Side-chain preferences of an antibody Fv directed at an initiator Rep protein

A phenylalanine on a strand of the target, met by hydrophobic heavy-chain side chains, is the landmark of the site examined here. The target is an Initiator Rep protein domain-containing protein from Burkholderiaceae, and the binder is an antibody Fv. All structures and outcomes are computed predictions rather than measurements.

Target sequence: MLRMPPMPLRTIGTTTIARKEKVSTTAWAILKQDLRMTDCEAKVLTAVLTGNPVALQGHEALIPLSDLVPYRQPALTGLGEQKRNVSVKRDIQLLFEVLMKNWIIALPDGTVQGFHFVSEYALMADSQFLRFRLNRFVLVLLEQIRSSRELRDLF

Starting Fv: VH: EVQLQQSGPELVKPGASVKMSCKASGYTSKYDDMHWVKQKPGQGLEWIGFILFLNGYPKYNEKFKGKATLTSDKSSSTAYMELSSLTSKDSAVYYCARRDVDSSSKIYWGQGTTLTVSS VL: DVLMTQTPLSLPVSLGDQASISCRSSQSLYYNNGNIYLEWYLQKPGQSPKLLIYKASNRYSGVPDRFSGSGSGTDFTLKISRVEAEDLGVYYCFQRLLPPYTFGGGTKLEIK

Numbering is sequential along each chain. Binder residues are marked heavy-chain or light-chain, and all others belong to the target. In the starting model, heavy-chain F50, L52 and V101 gather around the phenylalanine, F129. Salt bridges join heavy-chain K30 to E60, heavy-chain K59 to D67 and light-chain R96 to D126. Each variant is compared with the parent, the best design so far, which changes only where stated.

(1) Heavy-chain Y to F at position 31, in CDR-H1, is predicted to be far worse. The tyrosine rests against M124 and R131, whereas the variant cannot be placed on the target with confidence. Since only a hydroxyl is removed, that group probably matters, although the parent's contacts do not show why.

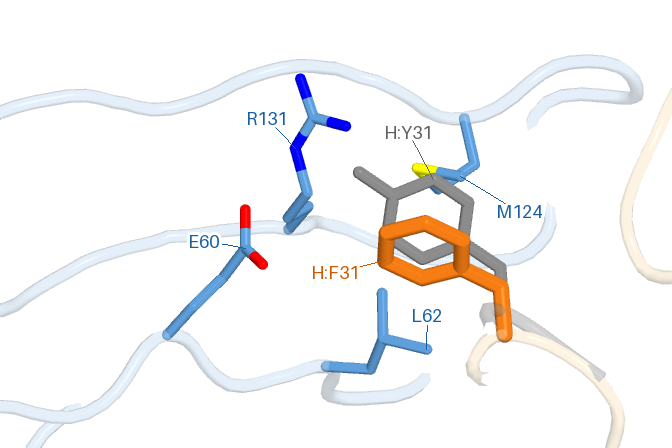
Heavy-chain Y to F at position 31, with the old side chain gray, the new one orange and target E60, L62, M124 and R131 blue. Dashes in these pictures mark polar contacts in a single prediction; the description keeps to bonds found in a majority of the models.

(2) Heavy-chain N to W at position 55, in CDR-H2, gives a much weaker predicted binder. The asparagine lies against N52, V54 and L62, hydrogen-bonding to N52 and the backbone of L62. No reliable pose emerges with tryptophan, whose bulky ring is probably unable to reproduce the bonds of a compact amide.

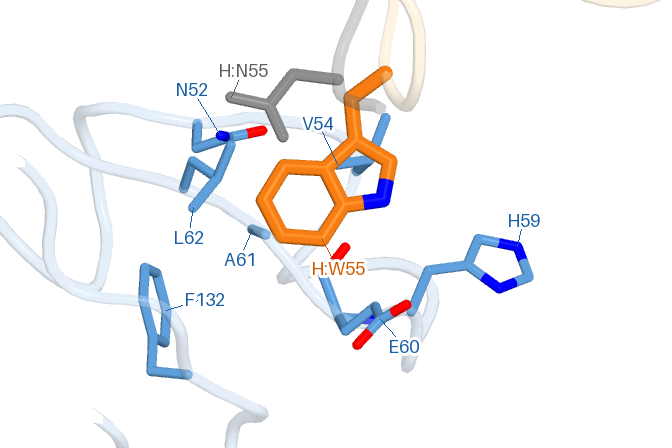
Heavy-chain N to W at position 55, overlaid on the parent's pose near target N52, V54 and L62.

(3) Heavy-chain D to A at position 102, in CDR-H3, can be called neutral for predicted binding. Both residues only graze M124, A125 and D126, suggesting that the acid contributes little here. Heavy-chain Y57 gains contact with G51 and P64 and a hydrogen bond to D67, without net benefit.

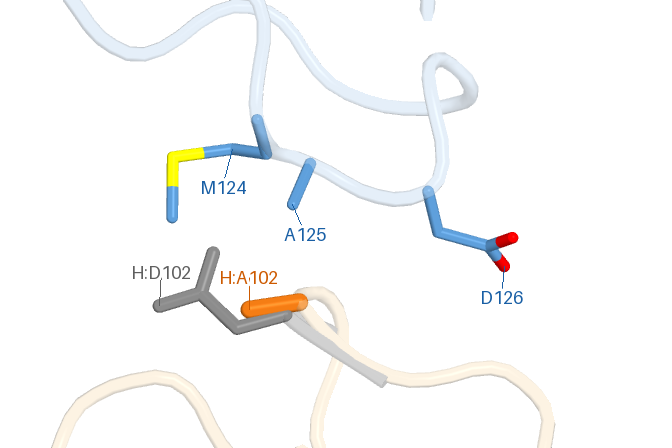
Heavy-chain D to A at position 102, beside target M124, A125 and D126.

(4) Light-chain Y to V at position 30, in CDR-L1, destabilizes the modelled complex. The tyrosine lies along the helical residues E81 and N85, and the variant has no dependable placement. Valine is plausibly too short to cover the same surface.

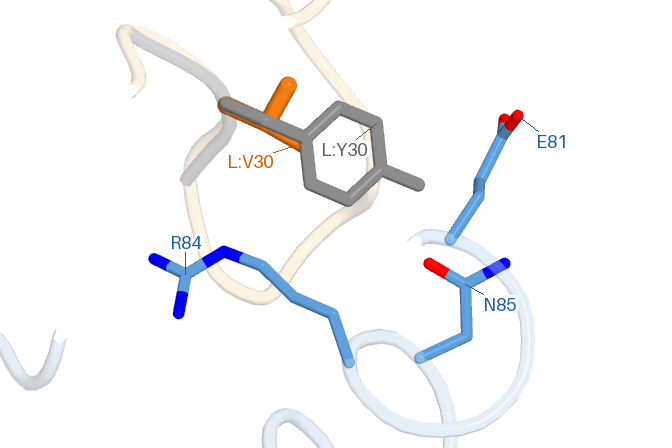
Light-chain Y to V at position 30, overlaid on the parent's pose near target E81, R84 and N85.

(5) For light-chain N to W at position 32, in CDR-L1, the prediction is, in a word, better. Asparagine contacts only V88, while tryptophan also reaches I92 and L123. Burial of this hydrophobic patch under the indole ring is the likely benefit. Elsewhere, heavy-chain Y57 engages P64 and D67, light-chain S28 gains a hydrogen bond to E81, and light-chain Y31 leaves L65. This variant becomes the parent.

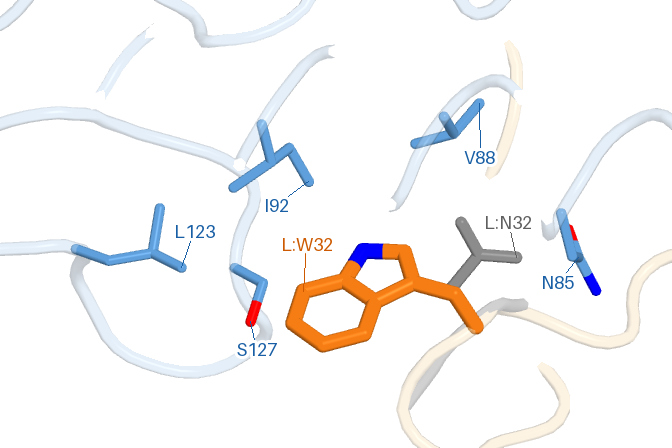
Light-chain N to W at position 32, with the old binder overlaid on the new pose near target V88, I92 and L123.

(6) Heavy-chain N to F at position 55 is expected to bind much more weakly than the parent. The asparagine contacts N52 and V54 and bonds to the backbone of L62; with phenylalanine, the pose becomes uncertain. As with tryptophan, added bulk, loss of the amide or both may be responsible.

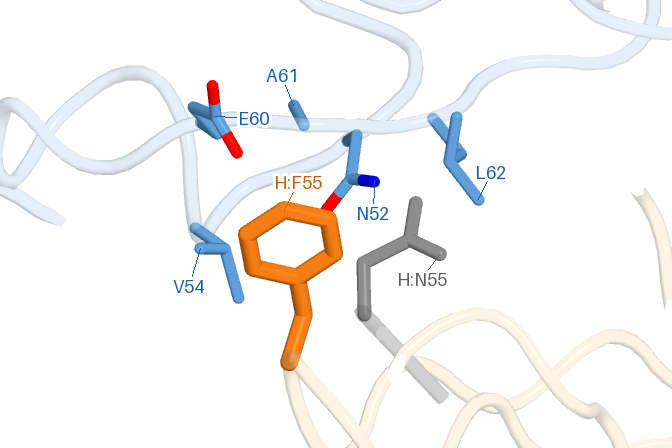
Heavy-chain N to F at position 55, beside target N52, V54 and L62.

(7) Light-chain Y to F at position 37, in CDR-L1, counts as neutral for predicted binding. The hydrogen bond to D126 disappears, but the ring stays against that residue and also meets Q128. Heavy-chain V101 and D102 gain contacts, while heavy-chain Y31 and light-chain Y30 lose some. The hydroxyl seems dispensable, though the parent keeps its tyrosine.

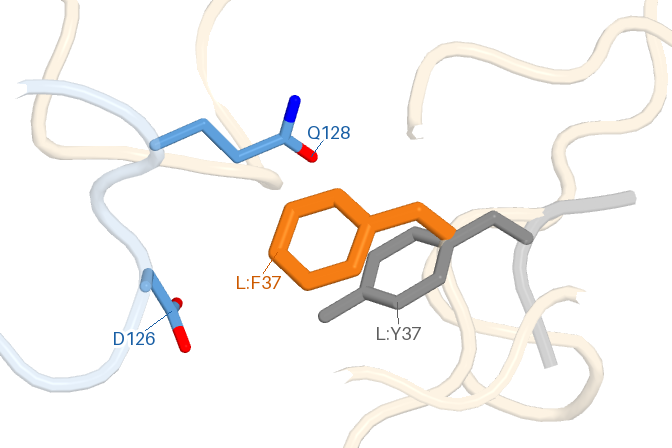
Light-chain Y to F at position 37, beside target D126 and Q128.

(8) Heavy-chain K to L at position 59, in CDR-H2, greatly destabilizes the predicted complex. Lysine forms a salt bridge with D67 that leucine cannot make, and the variant finds no convincing pose. Charge pairing appears important at this position.

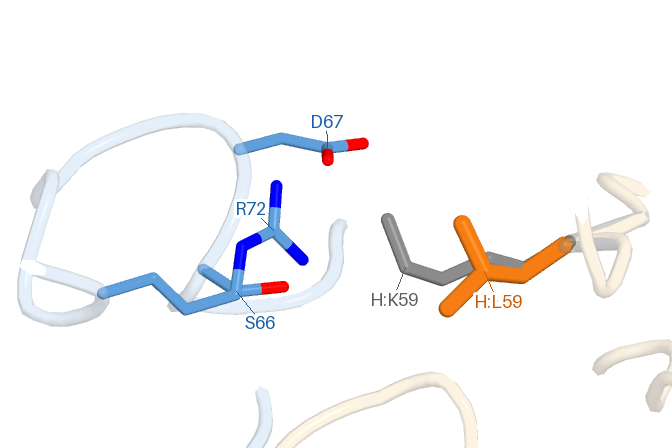
Heavy-chain K to L at position 59, overlaid on the parent's pose near target S66, D67 and R72.

(9) The computed verdict on light-chain L to Y at position 97, in CDR-L3, is better. Leucine scarcely reaches Y71, R84 and Q128, whereas tyrosine packs against Y71 and hydrogen-bonds to R84. A longer aromatic side chain with a polar tip seems to suit these mixed neighbours. Heavy-chain Y31 and V101 gain packing, while heavy-chain N55 loses its packing against N52 and light-chain Y30 its backbone bond to R84. The mutation is carried forward.

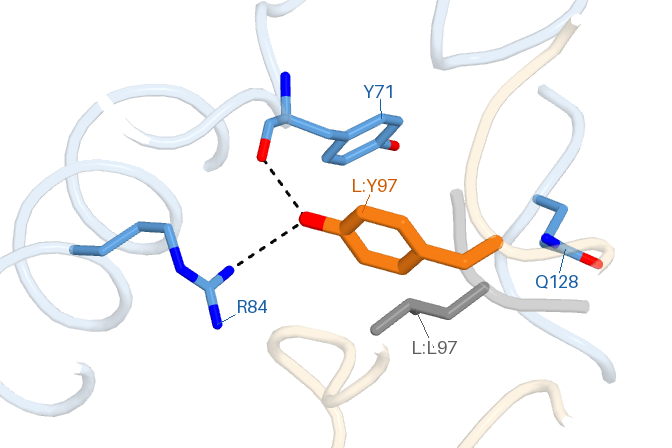
Light-chain L to Y at position 97, beside target Y71, R84 and Q128.

(10) Heavy-chain Y to R at position 57, in CDR-H2, yields a far weaker binder in the prediction. The tyrosine sits against P64 and hydrogen-bonds to D67, while the variant cannot be positioned reliably. Although arginine could in principle pair with the acid, it probably cannot replace the fit of a ring against proline.

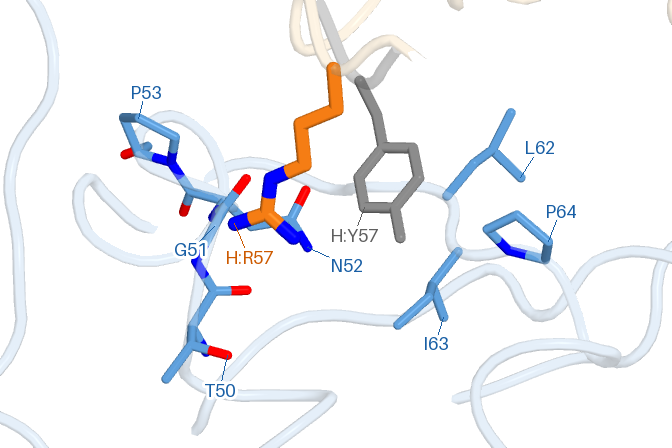
Heavy-chain Y to R at position 57, overlaid on the parent's pose near target N52, I63 and P64.

(11) Heavy-chain D to S at position 33, in CDR-H1, together with heavy-chain V to T at position 101, in CDR-H3, is a winner for predicted binding. The aspartate only brushes F129, and the serine makes no lasting contact. Threonine keeps valine's contact with F129 but not with M124. Heavy-chain K59 adds packing against D67, and light-chain Y37 loses a hydrogen bond to D126. Removing a charge beside F129 may help, but the contacts give no clear explanation and neither mutation can be credited alone. Both enter the parent.

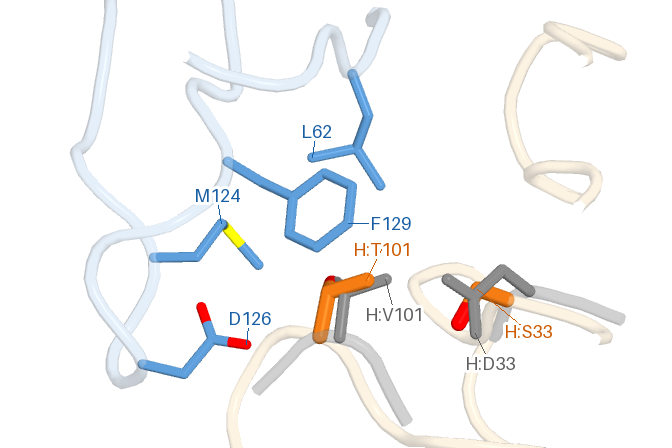
Heavy-chain D to S at position 33 and V to T at position 101, with target L62, M124, D126 and F129.

(12) Light-chain Y to V at position 37, combined with light-chain L to R at position 98 in CDR-L3, destabilizes the computed complex. The tyrosine bonds to the backbone of D126 and lies against Q128, which valine hardly reaches. Arginine adds a bond to the backbone of Y71, where leucine has no persistent contact. Other light-chain contacts appear, but heavy-chain Y31 and N55 lose packing against L62, as does heavy-chain F50 against P64. Loss of the ring may be the cost, since phenylalanine is tolerated, but the two mutations are not separated.

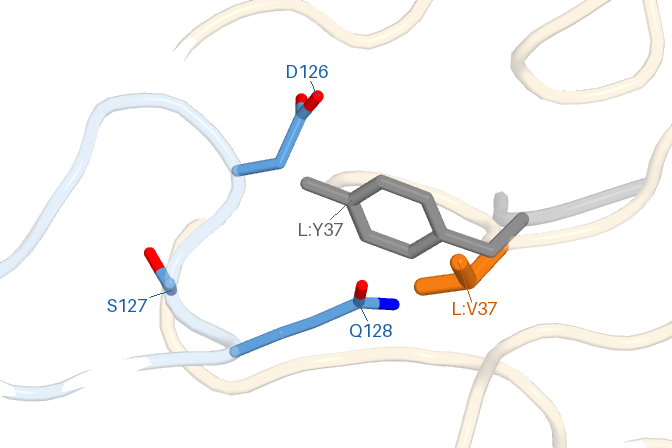
Light-chain Y to V at position 37, beside target D126, S127 and Q128.

(13) Light-chain N to D at position 33, in CDR-L1, is best summed up as neutral in the prediction. The hydrogen bond to S127 gives way to glancing contact with D126 and S127. At Q128, light-chain Y101 gains a hydrogen bond, while light-chain R96 loses one and light-chain Y31 loses its packing. These shifts may roughly offset one another.

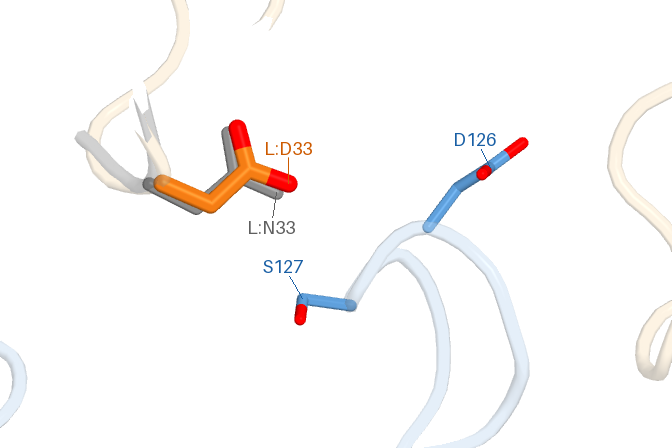
Light-chain N to D at position 33, beside target D126 and S127.

(14) Light-chain L to I at position 98 is predicted to bind about as well as the parent. Leucine has no consistent partner and isoleucine only skims S66, as might be expected of a peripheral position. A new backbone-to-backbone hydrogen bond between heavy-chain T101 and D126 brings no evident advantage, and the mutation is not kept.

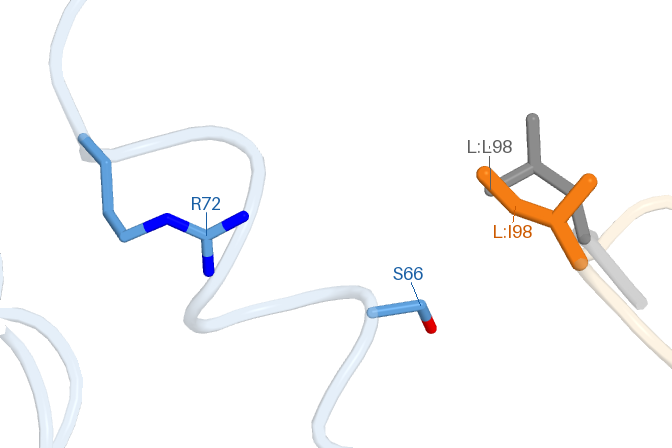
Light-chain L to I at position 98, beside target S66 and R72.

The best design overall is variant 11, which carries light-chain W32 and Y97 with heavy-chain S33 and T101. It is predicted to bind far better than the starting Fv, and its interface is modelled with moderate confidence.

Final Fv: VH: EVQLQQSGPELVKPGASVKMSCKASGYTSKYDSMHWVKQKPGQGLEWIGFILFLNGYPKYNEKFKGKATLTSDKSSSTAYMELSSLTSKDSAVYYCARRDTDSSSKIYWGQGTTLTVSS VL: DVLMTQTPLSLPVSLGDQASISCRSSQSLYYWNGNIYLEWYLQKPGQSPKLLIYKASNRYSGVPDRFSGSGSGTDFTLKISRVEAEDLGVYYCFQRYLPPYTFGGGTKLEIK

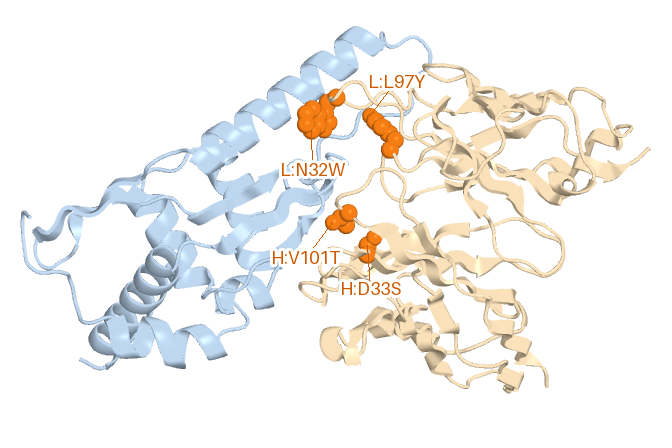
The whole final complex, with the target pale blue, the binder pale orange and side chains that differ from the start as orange spheres.

The predictions favor a heavy chain that covers L62 and F129 with largely hydrophobic side chains, including heavy-chain F50, L52 and L54, and surrounds them with specific polar contacts. Heavy-chain position 31 prefers tyrosine, which bonds to E60 in the final model, and position 55 a small amide that reaches the L62 backbone. Heavy-chain position 57 prefers tyrosine against P64 and D67, and position 59 a positive charge for D67. Heavy-chain S33 and T101 are favored as a pair.

On the light chain, the predictions favor large aromatics: tryptophan at position 32 for V88, I92 and L123, tyrosine at 97 for Y71 and R84, tyrosine over valine at 30, and possibly a ring at 37. The single mutations tried at heavy-chain 102 and light-chain 33 and 98 make little difference. The changes to avoid, on these predictions, lie chiefly in the heavy chain: bulky rings at 55, loss of the hydroxyl at 31, arginine at 57 and loss of the charge at 59.